The target is a DUF4251 domain-containing protein from Bacteroidales.

Target sequence: MRKQAITAVMLGYFTACLGQGPWKLNLHCQEENINLKLDLYEESISVPGLEDFGPMNGFLGGNIYGVWYVAGFDIKNERSANITIANDLGSEDQKLTLTQTSDSTYMLKFLGHNFVKRVQGKKLVKIPSEMEMRVKPL

Starting minibinder: SNEEILESLASRIPDIISRYGETAKELERVEKEKAEHDPESEELADEIDELENEQDGLVIMYNLARKRQKKVKKEMAQ

Predicted structure:
């Protein structure tokens, strides 16, 4: 029956869209104007300036010096992941934790020495080592 | 195109290798300076840490470039 088939297709599509896990994300920190795009389930994200490397697990960008692609990750549990990002300009890596703090917020914490910086005048200045990130539409 | 991707990667790989070599020379210089003149220097220790981190990033980028190169070549062989 066409009605049943349409309903099943719509429910399947709707469930797939809403059933995205906690590690396919578009995150934004408004105070710092910093974005983090992630897909830890598959390499689906094109990183600006690194398109020749093919799709990756994500990147950190926005008001920072360079674009930091996701080089590795370890999902610890349903609310926490360890992520390694690397800079294509300075060839540095940076470890961070990403912890879900509500349905719509995540806390990003840089681990150890913070290598992520922004241009301020003629200097590179470290960004905050912790920031609250809000979920945005994909 | 696959050909354009391979040309871009062929350009990146020698650059990464050159940057690694330059970083290795600078690391050797700073390590020697610290050991010989101020072994307890926090400033020089921070510089060493930054250079080692840069080397780690270059290795990651090199491996990524090689992985992509192999994948594209394999796709072209089909």
């Amino acid at each position: 029956m066409r009605k049943q088939a349409i309903t099943a297709v719509m429910l399947g599509y709707f469930t797939a869209c809403l059933g995205q896990g906690p590690w396919k994300l578009n995150l934004h920190c408004q105070e710092e104007n910093i974005n983090l795009k992630l897909d830890l389930y598959e390499e689906s994200i094109s990183v600006p300036g690194l398109e020749d490397f093919g799709p990756m697990n994500g990147f950190l960008g926005g008001n920072i010096y360079g674009v930091w692609y996701v080089a590795g990750f370890d999902i610890k549990n349903e609310r926490s992941a360890n992520i390694t990002i690397a800079n294509d300009l300075g060839s540095e890596d940076q470890k961070l934790t990403l912890t879900q703090t509500s349905d719509s917020t995540y806390m990003l914490k840089f681990l150890g020495h913070n290598f992520v910086k922004r241009v301020q005048g003629k200097k590179l200045v470290k960004i905050p080592s912790e920031m609250e990130m809000r979920v945005k539409p994909l | 195109s696959n050909e354009e991707i391979l040309e871009s990667l062929a350009s990146r790989i020698p650059d990464i290798i050159s940057r690694y070599g330059e970083t290795a020379k600078e690391l050797e210089r700073v390590e020697k300076e610290k050991a010989e003149h101020d072994p307890e220097s926090e400033e020089l220790a921070d510089e060493i840490d930054e250079l080692e981190n840069e080397q780690d990033g270059l290795v990651i980028m090199y491996n990524l470039a090689r992985k992509r190169q192999k994948k594209v070549k394999k796709e072209m062989a089909q």

All structures and binding effects here are computed predictions, not laboratory measurements.

## Round 1: positions 23 and 61

If the binder undergoes Thr23Ala and Met61Phe, the complex is predicted to form more readily. Position 23, on helix 1, makes no lasting contact either way. On helix 2, Met61 touches target Phe53 and Asp88, whereas Phe61 nestles among target Leu50, Phe53, Tyr69, Leu89 and Gly90. The ring probably fills this largely hydrophobic pocket better. This variant becomes the parent.

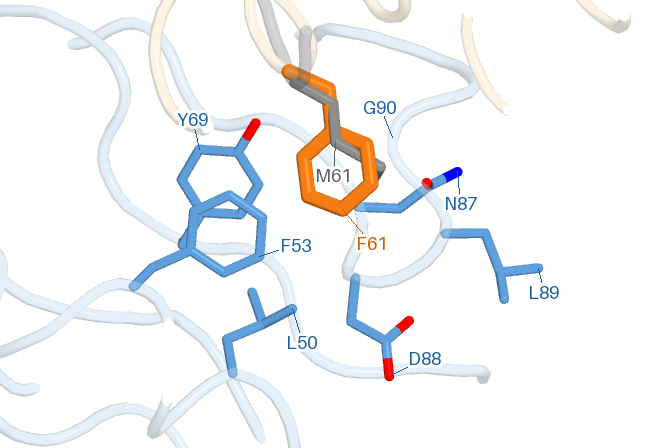
Met61Phe, with the old side chain gray, the new one orange, and target residues including Leu50, Phe53 and Tyr69 blue. Throughout, dashed lines are the polar contacts of just the one model drawn; the description keeps to bonds found in a majority of the models.

## Round 2: positions 12, 49 and 53

In the presence of Arg12Met, Asp49Thr and Asn53Arg, predicted binding is greatly diminished, and no reliable complex emerges. The parent's Arg12 forms a salt bridge with target Asp52 and a hydrogen bond to the target Gly49 backbone. Methionine can replace neither, a plausible cause, though the swaps aren't tested separately. The parent stays.

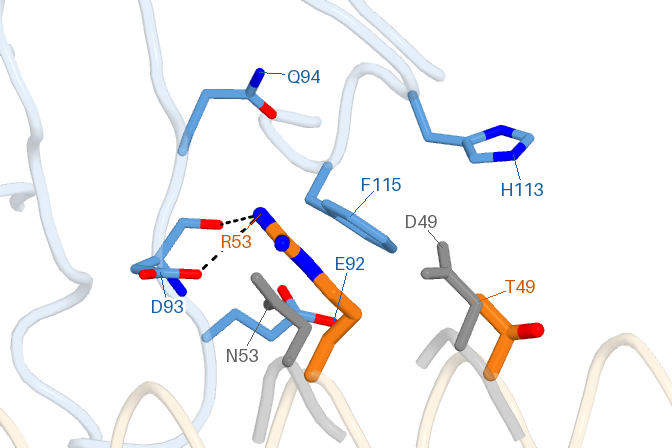
Asn53Arg and Asp49Thr, with target Glu92, Asp93 and Phe115.

## Round 3: position 61

Introduced into the binder, Phe61Met gives a lower predicted affinity. Methionine again reaches only target Phe53 and Asp88. Because Ala23 remains, this reversal isolates the benefit of Phe61, which the parent keeps.

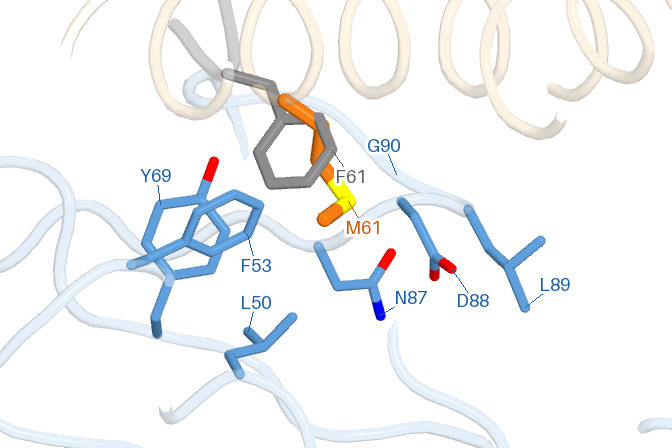
Phe61Met among target Leu50, Phe53, Tyr69 and Asp88.

## Round 4: positions 53, 56 and 61

Owing to Asn53Gly, Asp56Leu and Phe61Tyr, the modelled complex weakens sharply, and the binder can't be placed with confidence. Glycine removes the side chain that lay against target Glu92 and Phe115, while tyrosine may push a hydroxyl into the hydrophobic pocket. Either could contribute, and all three swaps are dropped.

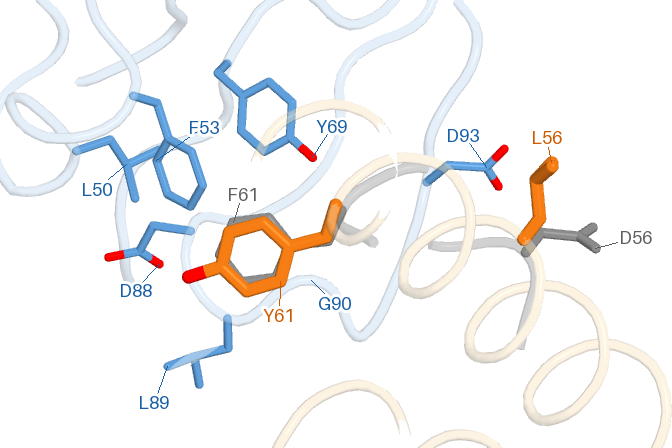
Phe61Tyr and Asp56Leu, with target Phe53, Tyr69 and Asp93.

## Round 5: positions 50, 56 and 57

With Glu50Gly, Asp56Asn and Gly57Ser applied, binding is expected to be greatly enhanced. Gly57 only grazed the target, but Ser57 rests against target Ser91 and Glu92 and hydrogen-bonds to the Glu92 and Asp93 backbones and the Asp93 side chain.

Binder position 56, previously without a stable contact, now also hydrogen-bonds to target Asp93, while position 50 stays out of contact. Shedding negative charge near an acidic patch may help too, although no single swap can claim the gain. All three enter the parent.

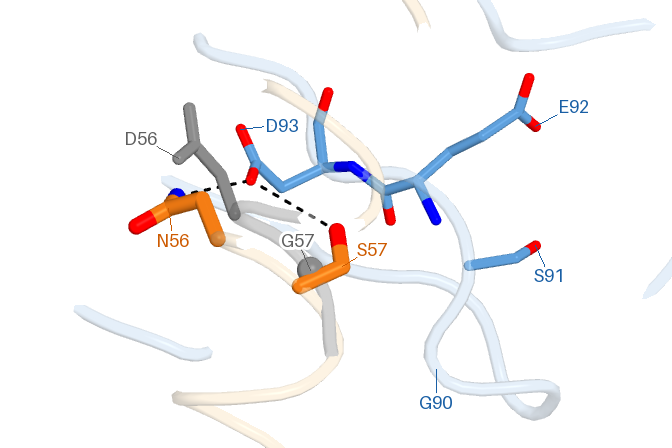
Gly57Ser and Asp56Asn beside target Gly90 through Asp93.

## Round 6: position 19

If the binder undergoes Arg19Gln, the complex is predicted to form far less readily. Arg19 hydrogen-bonds to the backbone of target Leu89, which the shorter glutamine hardly reaches. Binder Leu9 also loses touch with target Phe53. Arginine's reach seems important for tying helix 1 to this loop, and the parent retains it.

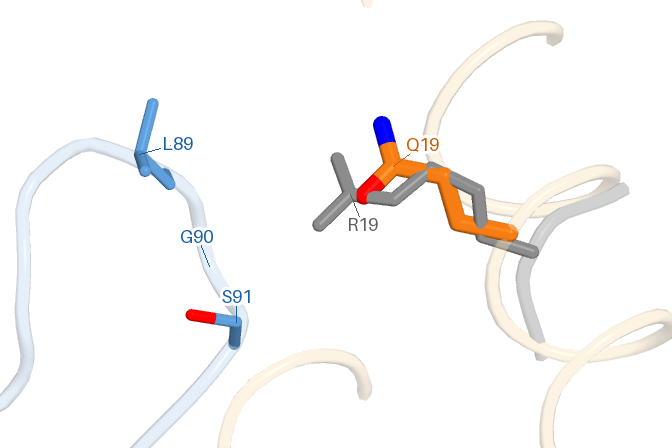
Arg19Gln near target Leu89, Gly90 and Ser91.

## Round 7: position 57

Introduced into the binder, Ser57Val improves the computed affinity. Serine's hydrogen bonds disappear, as do those from binder Asn56 to target Asp93 and from binder Asn53 to that residue's backbone. In exchange, valine lies along target Gly90, Ser91, Glu92 and Asp93. Its snug fit apparently outweighs those bonds, perhaps because polar groups must shed water to form them. Val57 joins the parent.

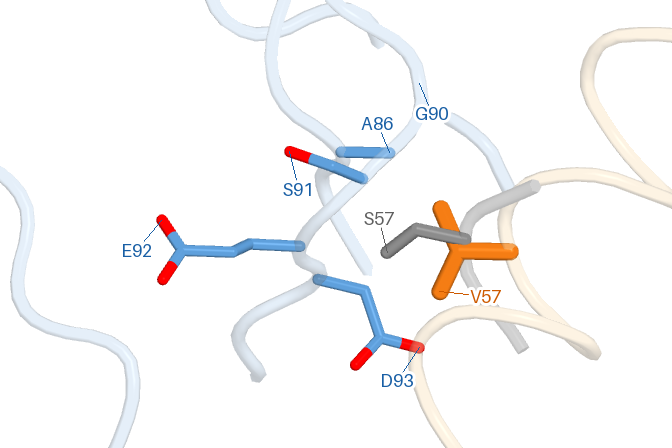
Ser57Val with target Ala86 and Gly90 through Asp93.

## Round 8: positions 12, 54 and 61

In the presence of Arg12Phe, Glu54Thr and Phe61Met, modelled binding appears much diminished. Phe12 still touches target Phe53 but lacks the polar links to target Gly49 and Asp52. Met61, already unfavorable alone, contacts only target Phe53 and Gly90. Thr54 gains a hydrogen bond to the target Ser91 backbone, evidently too little to compensate. The parent stands.

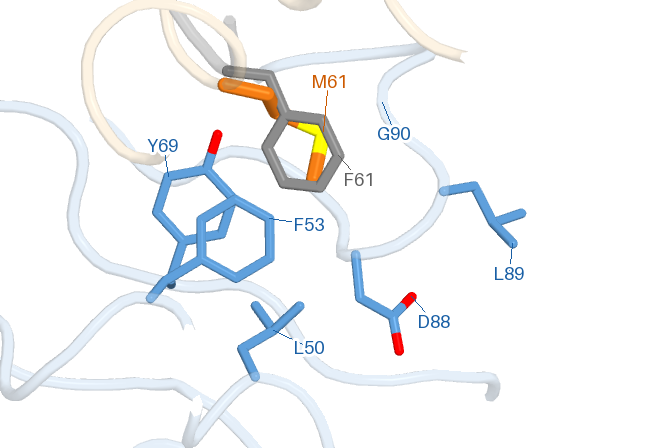
Phe61Met with target Leu50, Phe53, Tyr69 and Gly90.

## Round 9: positions 12, 19 and 54

Owing to Arg12Asn, Arg19Lys and Glu54Ser, the predicted complex weakens severely and has no dependable arrangement. All three side chains get shorter, so they may fall short of their target partners, including Asp52, Leu89 and Ser91 respectively. None is kept.

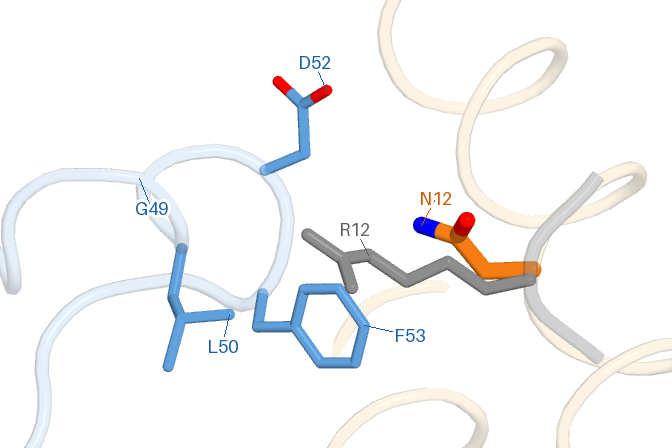
Arg12Asn beside target Gly49, Asp52 and Phe53.

## Round 10: position 54

With Glu54Pro applied, expected binding is strongly reduced. Glu54 leans on target Ser91, which proline merely brushes, and binder Ile5 loses contact with target Asp52. Proline lacks the backbone NH a helix relies on, so it may distort helix 2. The parent is unchanged.

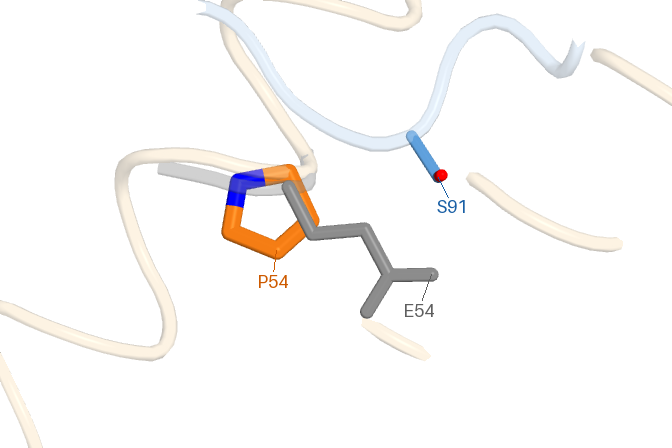
Glu54Pro next to target Ser91.

## Round 11: positions 23 and 61

If the binder undergoes Ala23Ile and Phe61Arg, the complex is expected to form much less readily. Position 23 remains off the interface. Arg61 hydrogen-bonds to the target Asp88 backbone but gives up target Leu50, Tyr69 and Leu89, and binder Arg19 and Leu58 lose their hydrogen bonds to the target loop. A charge probably suits this pocket poorly. Both swaps are discarded.

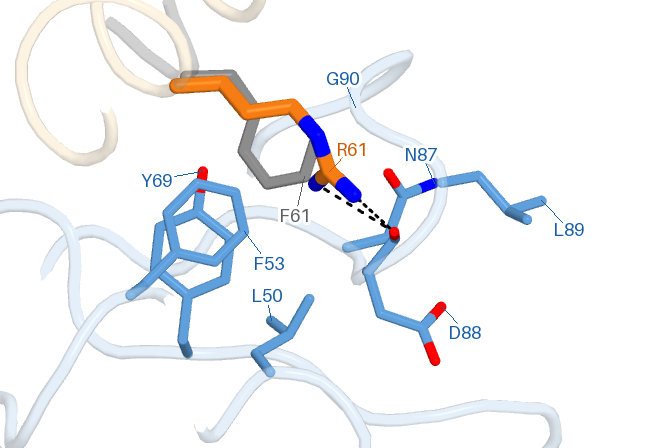
Phe61Arg among target Phe53, Tyr69, Asp88 and Gly90.

## Round 12: positions 12 and 65

In the presence of Arg12Trp and Ala65Met, computed binding falls steeply, leaving the binder's placement uncertain. Tryptophan can't form the salt bridge to target Asp52, and methionine may crowd target Phe53 where the small Ala65 fit. The parent carries on.

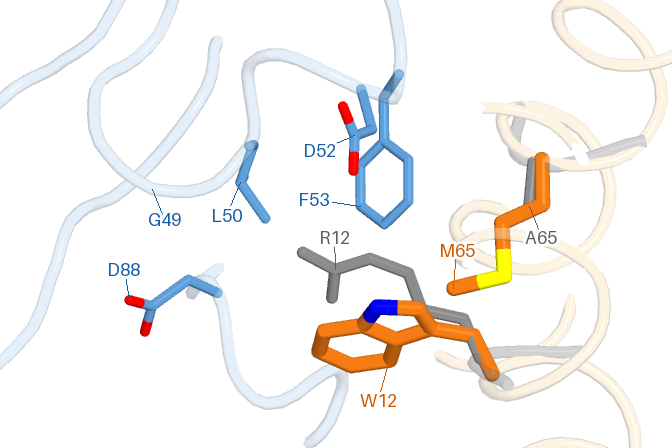
Arg12Trp and Ala65Met around target Asp52 and Phe53.

## Round 13: positions 53 and 54

Introduced together, Asn53Arg and Glu54His compromise the predicted affinity. Arg53 trades asparagine's hydrogen bond to target Asp93 for salt bridges with target Glu92 and Asp93. His54 keeps the contact with target Ser91 and adds a hydrogen bond to its backbone. These contacts look favorable and don't explain the decline. Neither swap is kept.

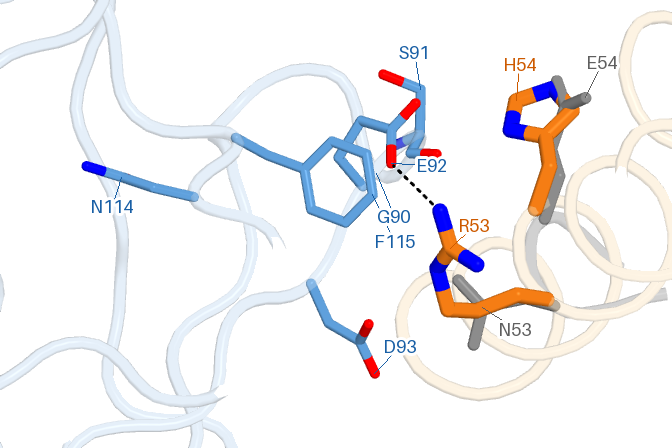
Asn53Arg and Glu54His with target Ser91, Glu92, Asp93 and Phe115.

## Round 14: positions 12 and 60

Owing to Arg12Gln and Ile60Ser, the modelled complex weakens greatly, with no trustworthy geometry to inspect. Ile60 only skims target Tyr69 in the parent, so losing Arg12's charge opposite target Asp52 is the likelier cause, though unproven. The parent stays.

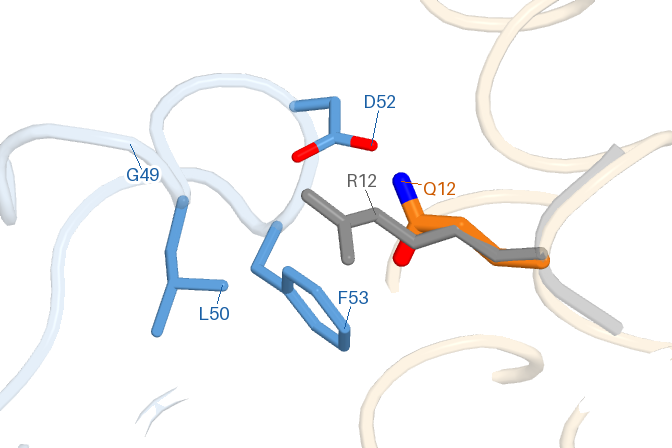
Arg12Gln, with the variant overlaid on the parent's pose, near target Gly49, Asp52 and Phe53.

## Round 15: positions 9, 57 and 61

With Leu9Phe, Val57Pro and Phe61Tyr applied, predicted binding is heavily reduced. Phe9 adds contact with target Phe53, but Pro57 loses target Asp93, and Tyr61 retains only target Phe53 and Gly90. Binder Arg12 also loses its bond to target Gly49. A mid-helix proline and a hydroxyl in the pocket are both suspects. Nothing carries forward.

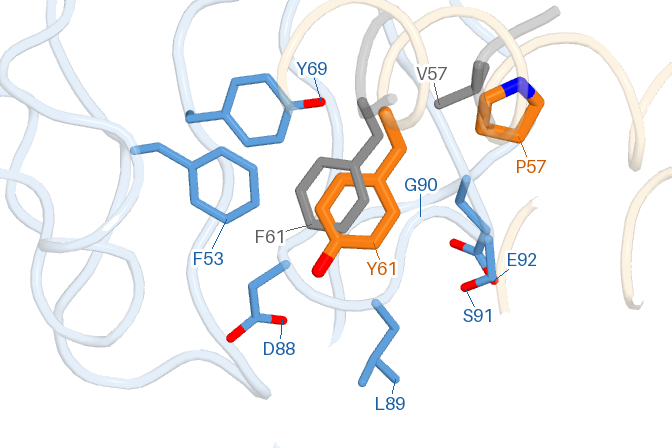
Phe61Tyr and Val57Pro with target Phe53, Tyr69 and Gly90 through Glu92.

## Round 16: positions 5, 64 and 68

If the binder undergoes Ile5Ala, Leu64Val and Arg68Phe, the complex is predicted to form far less readily. In the parent, Ile5 touches target Asp52, Leu64 meets target Phe53 and Tyr69, and Arg68 covers target Phe53 and Gly54. The variant docks differently, and none of the replacements holds a contact, suggesting that the originals together help seat the binder. The swaps are dropped.

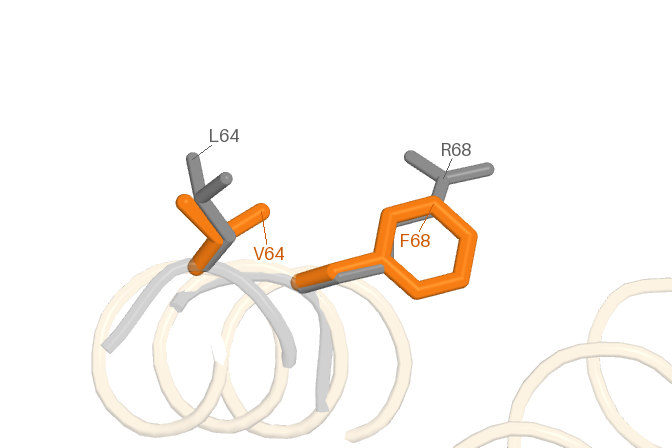
Arg68Phe and Leu64Val, with the parent overlaid on the variant's pose and no target residue near enough to draw.

## The resulting design

The best design comes from round 7 and is predicted to bind far better than the start. It carries Thr23Ala, Glu50Gly, Asp56Asn, Gly57Val and Met61Phe.

Final sequence: SNEEILESLASRIPDIISRYGEAAKELERVEKEKAEHDPESEELADEIDGLENEQNVLVIFYNLARKRQKKVKKEMAQ

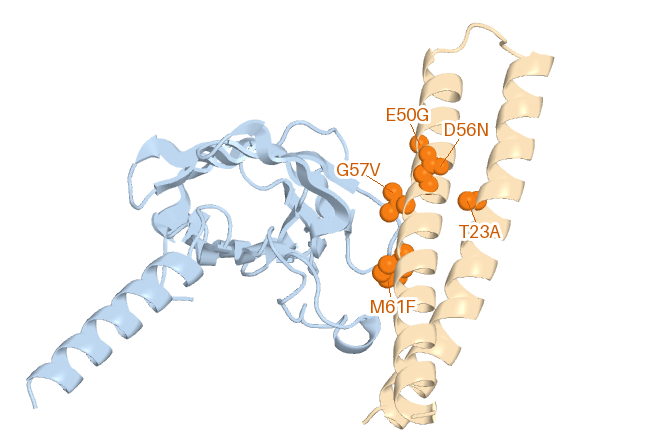
The final complex, with the target pale blue, the binder pale orange and side chains that differ from the start as orange spheres.

The predictions favor phenylalanine at binder position 61, in the pocket lined by target Leu50, Phe53, Tyr69 and Leu89, and a compact valine at 57 against target Gly90 through Asp93. On helix 1 they favor Arg19 reaching the target Leu89 backbone and Arg12 pairing with target Asp52. Every variant lacking Arg12 fares much worse, although each carries other swaps too.

More tentatively, they favor a neutral residue at binder position 56, a small one at 65, and keeping Ile5, Leu64 and Arg68 around target Asp52 through Gly54. They argue against methionine at 61 and proline within helix 2, and, from combined swaps only, against tyrosine or arginine at 61. Extra hydrogen bonds and salt bridges near target Glu92 and Asp93 don't guarantee better predicted binding, and close fit appears to matter more there.